Scientist: What is the target, and where does the binder sit?

Colleague: It is an archaeal protein with an ArsR-type helix-turn-helix domain. The binder, a nanobody, covers a site formed by helices, strands and a loop. Every structure and binding effect here is computed, not measured.

Scientist: The target sequence is MELTENGILEVNLLNGIESIKINSDEEIEQIVKALSSQTRRNILRQIQLETDGLDVSNIASKLEMTEANISAQIKKLEKAGLIKCDYSSGQHGIRKISTLKYQKLTIAFL

The starting nanobody, our first baseline, numbered sequentially rather than by an antibody scheme, is QVQLVETGGGLVQPGGSLRLSCTASGFDFDDDDYTWYRQAPGKQRELVAVIDVIKGSINYTDSVRGRFTISRDNTKNMVYLQMNSLKPEDTAVYYCNVDYSDSWGQGTQVTVSS

Predicted complex (target, then binder):
């Protein structure tokens, strides 16, 4: 547990044992904006269900949306630091694989 | 708005080489990934080469690794695919694209015939 000297809001991202405290209003805004979209929350849920992650095409198919739309939403999640995207060679060409970067986000009023 | 024009295809014998060029406009070259796809008759379009701009890395599908080289020239808004040691299975229409866009050029035909 960390108490923040900022006095009002504490935001932490957890990956395994490590906790990363988010210290700037700009970073907090990016995270909250990324999570404000039902589409992006649905994308995160789909990625969470797959240990090895999901490619753009799989997410688009599961959510019945275009690859262009999914790619744009994934870019917003990646820029917010919530997912990691990597290209990987597959059986049928290269795939862009998205995985969760953190397992837990905690927001506390102090 | 978005335009993609592929050139450089042709008929070549196995073991030969071709260099494909792509003129791209309407894209943000700072953040967008640059890609080459190919589509053989009766098959789905497959991504064979990508420049991952954010990571600064390049990836190829296994069947072309070591033979194909993707590159770009930001000063000319050009993307290239150098194809060496061509095989009959490389026969396809080749397309460039940017960041999974919905826009496609007409592509350029590559035919490798023994």
């Amino acid at each position: 547990m960390e108490l923040t000297e900022n006095g009002i809001l504490e935001v932490n991202l957890l990956n395994g044992i490590e906790s990363i405290k988010i210290n700037s209003d700009e970073e907090i805004e990016q995270i909250v904006k990324a999570l404000s979209s039902q589409t992006r929350r649905n994308i995160l849920r789909q990625i969470q269900l797959e240990t090895d992650g999901l490619d753009v095409s799989n997410i688009a198919s599961k959510l019945e949306m275009t690859e262009a739309n999914i790619s744009a939403q994934i870019k917003k999640l990646e820029k917010a630091g919530l997912i990691k995207c990597d290209y990987s060679s597959g059986q049928h060409g290269i795939r862009k694989i998205s995985t969760l970067k953190y397992q837990k986000l905690t927001i506390a009023f102090l | 708005q978005v335009q993609l024009v592929e050139t450089g295809g042709g008929l070549v014998q196995p073991g030969g080489s071709l260099r494909l060029s792509c003129t791209a406009s309407g894209f943000d070259f700072d953040d967008d990934d640059y890609t080459w796809y190919r589509q053989a008759p009766g098959k789905q379009r497959e991504l064979v080469a990508v420049i991952d701009v954010i990571k600064g890395s390049i990836n190829y599908t296994d069947s072309v690794r070591g033979r194909f080289t993707i590159s770009r020239d930001n000063t000319k808004n050009m993307v290239y695919l150098q194809m060496n040691s061509l095989k009959p299975e490389d026969t396809a229409v080749y397309y460039c694209n940017v960041d999974y866009s919905d826009s496609w050029g007409q592509g350029t035909q590559v035919t490798v015939s023994s």

Choose one label for Y100->E with D102->E: beneficial, detrimental or neutral.

Colleague: Strongly detrimental, as predicted. In CDR3, Y100 lies against target V56, E67, S71 and K96, while D102 only grazes target A68. The variant has no reliable pose. Plausibly, glutamate loses the ring's packing and repels target E67.

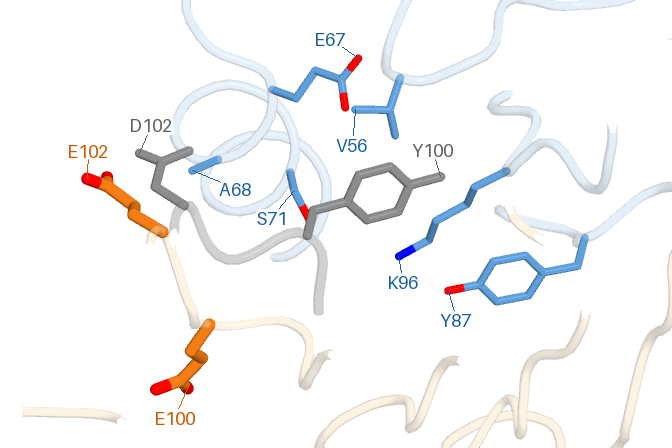
Y100->E and D102->E near target V56, E67 and K96, with old side chains gray, new ones orange and target residues blue. Only one of the repeated predictions is pictured each time, with dashes for its possible hydrogen bonds; the text counts only contacts that most of the models share.

Scientist: I'm worried D52->H, I54->V and S57->T might wreck binding. Should I be?

Colleague: Yes, it is predicted to worsen greatly. In CDR2, D52 rests on target Y87, I54 brushes target E78, and S57 has no lasting contact. No dependable complex emerges, and these contacts don't explain why.

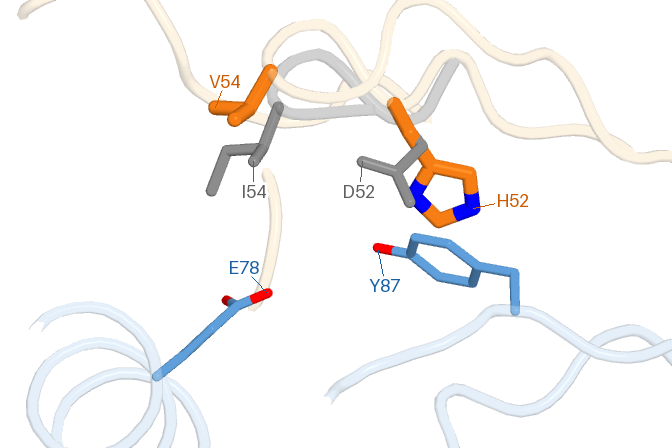
I54->V and D52->H near target E78 and Y87.

Scientist: Does the variant with D33->E and D99->E bind less or more avidly than the baseline?

Colleague: Far less avidly, by prediction. D33 in CDR1 hydrogen-bonds to target Y87, and D99 in CDR3 forms a salt bridge with target K75. Glutamate keeps the charge, yet placement becomes uncertain, suggesting that length matters at one or both positions.

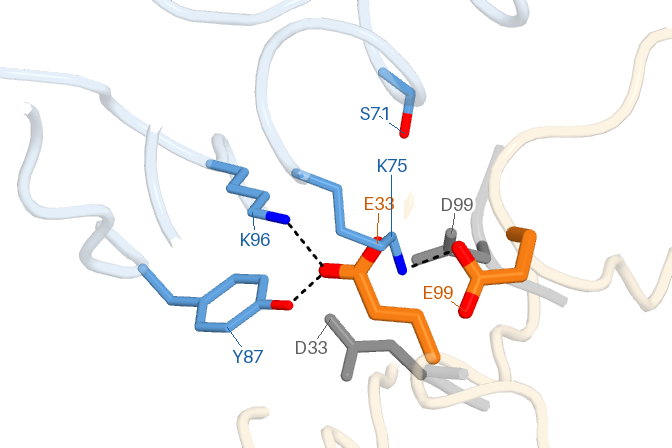
D33->E and D99->E near target K75 and Y87.

Scientist: What verdict would you give D52->F with N59->I?

Colleague: Unfavourable; predicted binding drops sharply. Both original CDR2 residues touch target Y87. Hydrophobic replacements might seem suited to its ring, but they yield no trustworthy pose, perhaps through poor shape or lost polar groups.

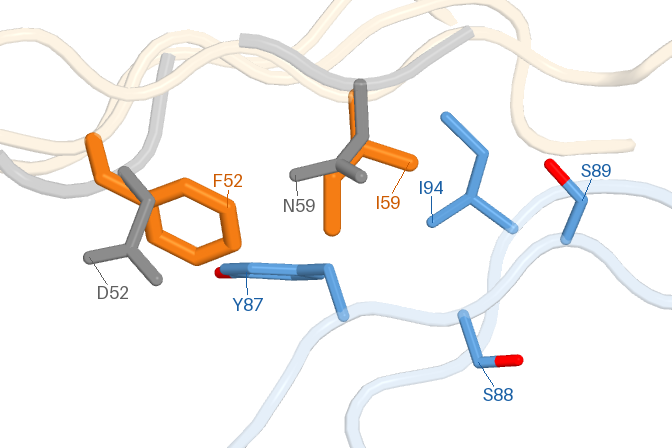
N59->I and D52->F near target Y87 and I94.

Scientist: How would you label D52->G, N59->L and D99->W?

Colleague: Highly detrimental in the prediction, with no settled pose. The step changes both of those neighbours of target Y87, and tryptophan cannot replace the salt bridge to target K75. The three effects can't be separated.

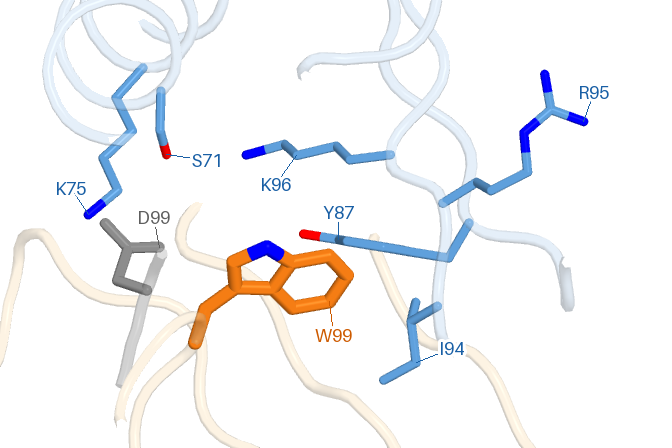
D99->W near target S71, K75 and K96.

Scientist: Should D31->E, D33->Y and D99->L worry me?

Colleague: Yes, expected binding is much worse. The baseline aspartates pair with target K79, Y87 and K75, respectively, and D31 sits in CDR1. The variant's position is unresolved, possibly because two acids disappear from a lysine-rich surface.

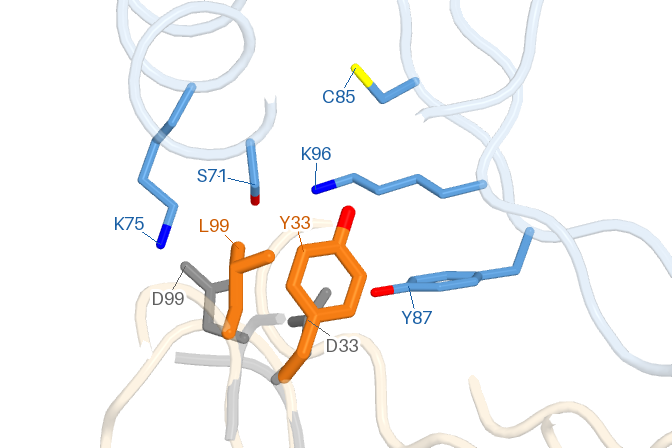
D33->Y and D99->L near target K75, Y87 and K96.

Scientist: Less or more avid with D52->V, Y100->L and D102->W?

Colleague: Much less, as modelled, without a credible pose. Leucine may not fill the broad space Y100 occupies, though valine beside target Y87 or bulky tryptophan beside target A68 could also contribute.

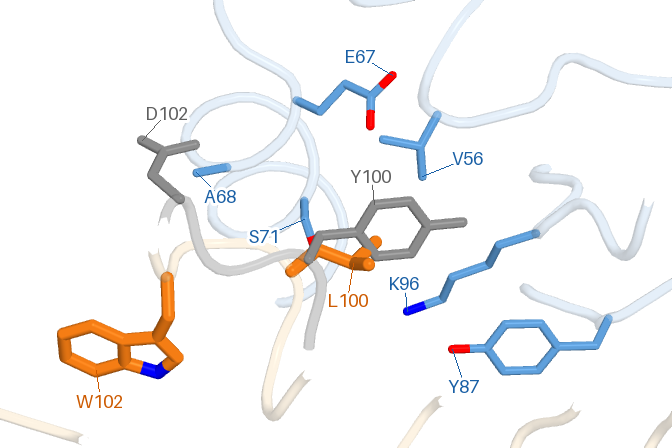
Y100->L and D102->W near target V56, E67 and A68.

Scientist: Your verdict on Y34->H with V50->A?

Colleague: Favourable; predicted binding rises, and this becomes the baseline. Position 34 in CDR1 makes no stable contact either way. In CDR2, alanine keeps valine's contact with target Y87 but loses target I94. Framework Q44 and L47 gain hydrogen bonds to target H92, while Y60 and R65 lose theirs to target S89. The smaller side chain may let the nanobody settle differently, though neither substitution is isolated.

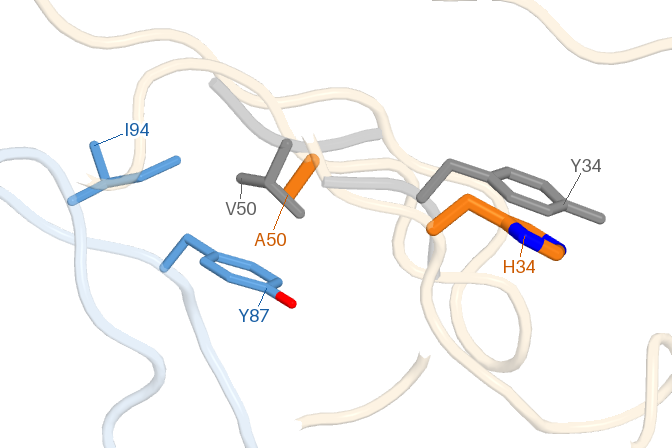
V50->A and Y34->H near target Y87 and I94.

Scientist: On this baseline, which label fits D52->H, I54->V and S57->T?

Colleague: Beneficial, by prediction, and all three carry forward. D52 sat close to the like-charged target E78. Histidine hydrogen-bonds to it instead, and packs against target C85 as well as Y87. V54 keeps target E78 and K79 but loses K75, which gains a salt bridge with binder D31. T57 stays uninvolved. The same trio fared badly before, so its value apparently depends on the changes at 34 and 50.

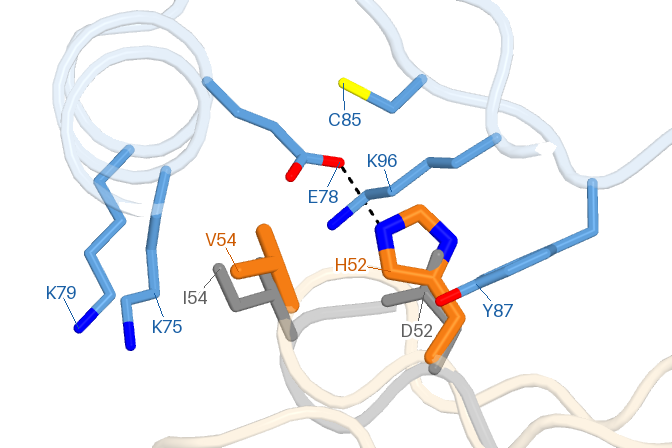
D52->H and I54->V near target E78, C85 and Y87.

Scientist: Might A50->V, H52->D and S101->G harm binding?

Colleague: Yes, it is predicted to weaken. Valine regains target I94, but aspartate loses target E78 and C85, and the binder's D31 loses its bridge to target K75. In CDR3, glycine gives up a faint touch on target A68. Returning an acid near target E78 is a plausible cost.

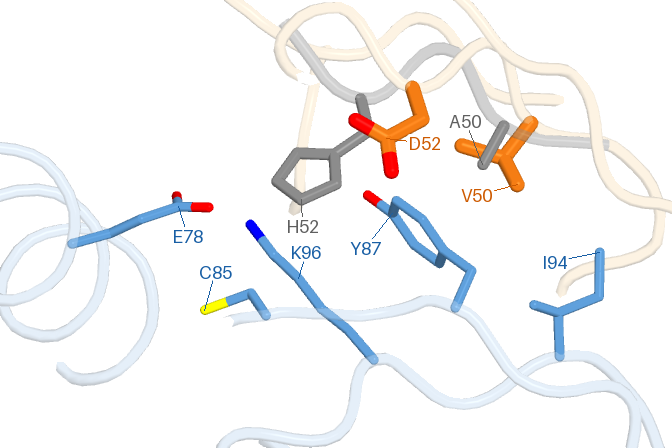
H52->D and A50->V near target E78, Y87 and I94.

Scientist: Does I58->P with D102->S bind less or more avidly?

Colleague: Far less, in the prediction, and no clear pose forms. I58 in CDR2 has no persistent contact and D102 merely skims target A68, so contacts don't account for this.

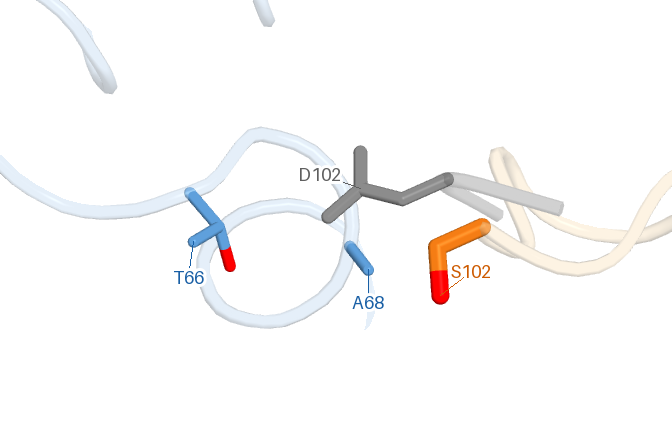
D102->S near target T66 and A68.

Scientist: And the verdict on D32->S with I58->P?

Colleague: Favourable; modelled binding goes up, giving a new baseline. In CDR1, serine trades a salt bridge with target K75 for a glancing touch, and P58 stays off the target. However, binder T35 now meets target Y87, H52 hydrogen-bonds to the backbone of target C85, and K55 packs against target D86, while V54 loses target K79. The loops may be settling better. Proline at 58 is evidently tolerable in this company.

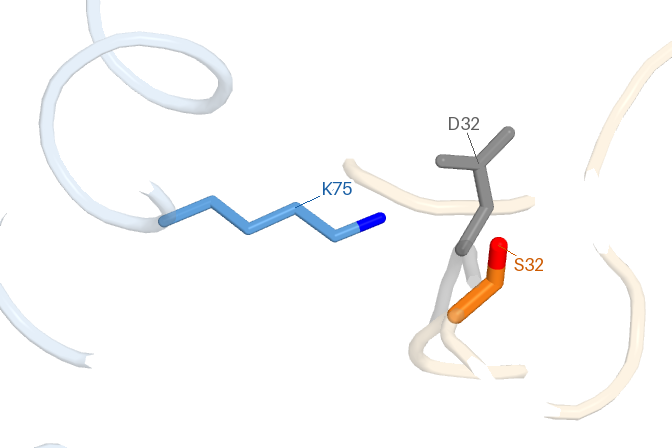
D32->S near target K75.

Scientist: Pick a label for D33->P with S101->K.

Colleague: Severely detrimental, as computed, with no convincing pose. D33 now bridges to target K96 besides bonding to target Y87, and proline can do neither. Lysine also adds positive charge near target A68.

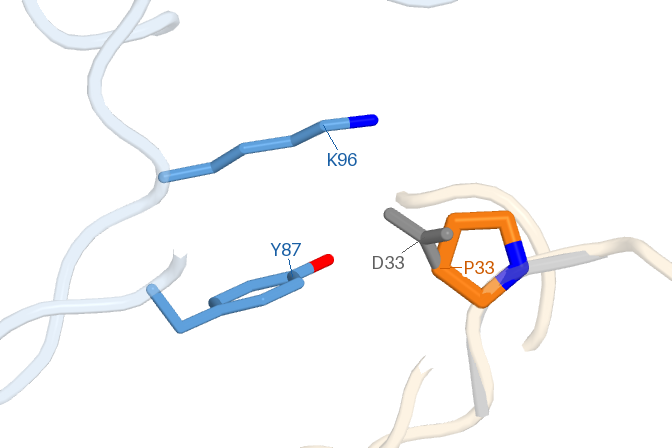
D33->P near target Y87 and K96.

Scientist: Should I fear S32->D, K55->N and Y100->I?

Colleague: Yes, predicted binding falls steeply, and the pose is undetermined. Aspartate at 32 was tolerated earlier, so suspicion falls on the others. Asparagine cannot keep the salt bridge from K55 in CDR2 to target D86, and isoleucine lacks the ring of Y100, which now also hydrogen-bonds to the backbone of target K96.

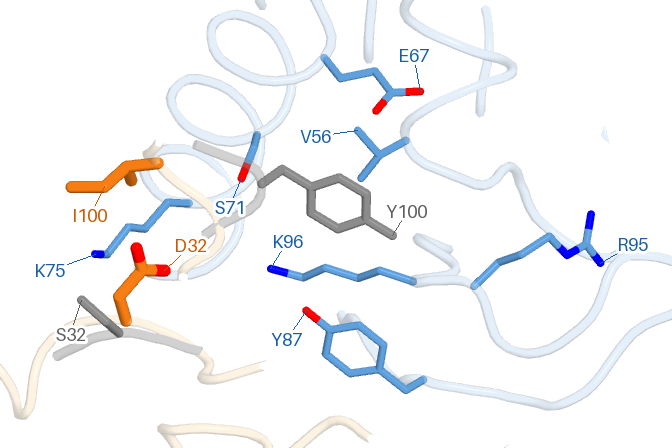
Y100->I and S32->D near target V56, K75 and K96.

Scientist: Less or more avid with D33->Y and Y100->E?

Colleague: Much less is expected, and no firm placement results. Exchanging acid and ring disturbs both partners of target K96, so their chemistry seems position-specific.

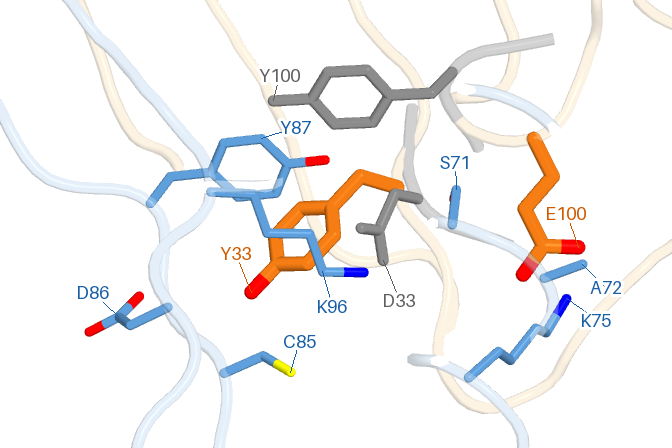
Y100->E and D33->Y near target Y87 and K96.

Scientist: What is your verdict on S101->G with D102->I?

Colleague: Unfavourable; predicted binding goes down. G101 leaves target A68, I102 still only brushes it, and Y100 loses target E67. These peripheral residues may help position the tyrosine.

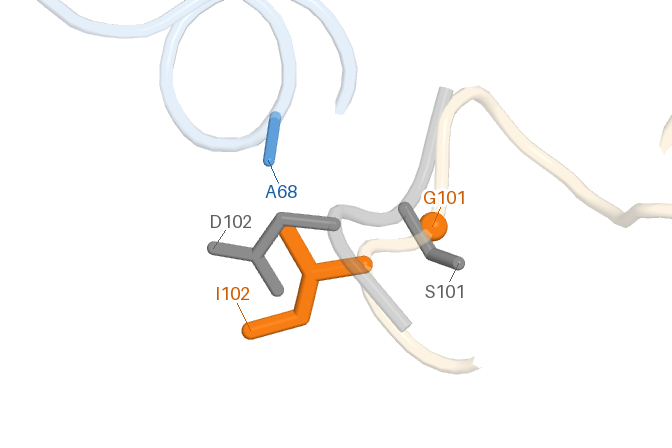
D102->I and S101->G near target A68.

Scientist: Which label for S32->K with D33->S?

Colleague: Very detrimental, by prediction, leaving the pose in doubt. Lysine could repel target K75, which S32 lightly touches, and serine at 33 cannot form the salt bridge to target K96.

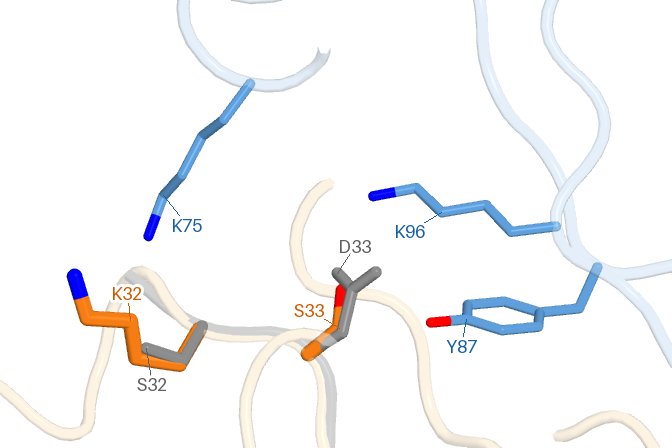
D33->S and S32->K near target K75, Y87 and K96.

Scientist: Are D31->F, K55->Y and Y100->N cause for worry?

Colleague: Yes, computed binding is far worse, with no reliable arrangement. The step removes the charges that pair D31 with target K75 and K79, and K55 with target D86, along with the ring at 100. Any of these losses could matter.

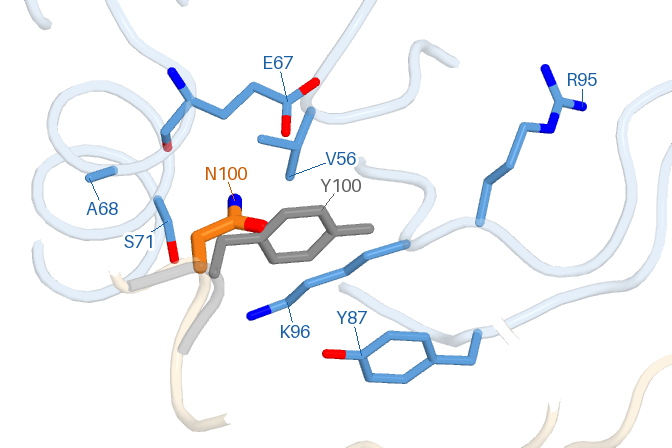
Y100->N near target V56, E67 and K96.

Scientist: Does K55->H with D99->G bind less or more avidly?

Colleague: Far less avidly, as predicted. Histidine keeps a hydrogen bond to target D86 but no salt bridge. Glycine loses D99's bridge to target K75 and its backbone hydrogen bond to target S71. Binder T35 also leaves target Y87, and Y100 loses its hydrogen bond to target K96. The charge pairs seem to steady neighbouring contacts.

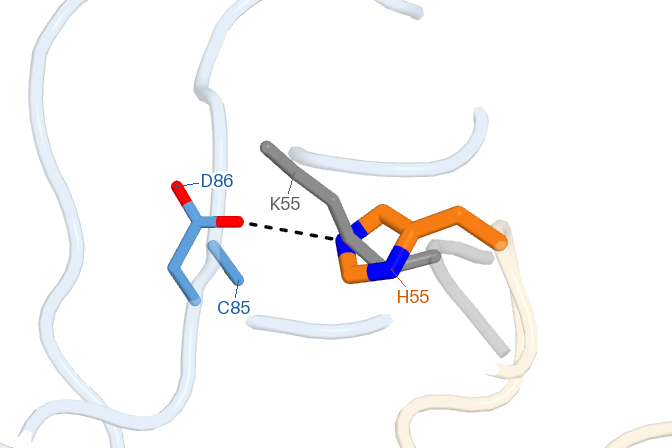
K55->H near target C85 and D86.

Scientist: Which design is best overall?

Colleague: The one carrying D32->S, Y34->H, V50->A, D52->H, I54->V, S57->T and I58->P. It is predicted to bind far better than the start, with a confidently modelled interface.

Its sequence is QVQLVETGGGLVQPGGSLRLSCTASGFDFDDSDHTWYRQAPGKQRELVAAIHVVKGTPNYTDSVRGRFTISRDNTKNMVYLQMNSLKPEDTAVYYCNVDYSDSWGQGTQVTVSS

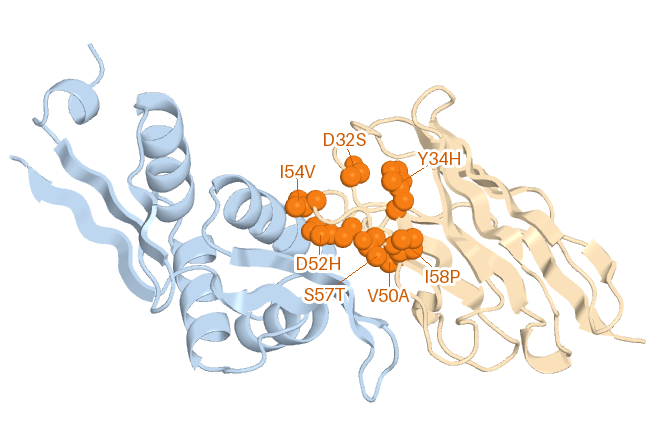
The whole final complex, target pale blue and binder pale orange, with side chains that differ from the start as orange spheres.

Scientist: So what does this target want?

Colleague: The predictions favor acids at binder positions 31, 33 and 99, short aspartates in the best design, facing target K75, K79 and K96. They favor lysine at 55 opposite target D86, and tyrosine at 100 against target V56, E67, S71 and K96. Target Y87 is the hub, surrounded by binder D33, T35, L47, A50, H52 and N59, while framework Y60 and R65 hold target S89. Histidine at 52 suits target E78 and C85, apparently once H34 and the small A50 are present.

They argue against losing those charge pairs, replacing the ring at 100, or assuming that more hydrophobic bulk helps. Because the substitutions come in groups, each single-position preference remains an inference.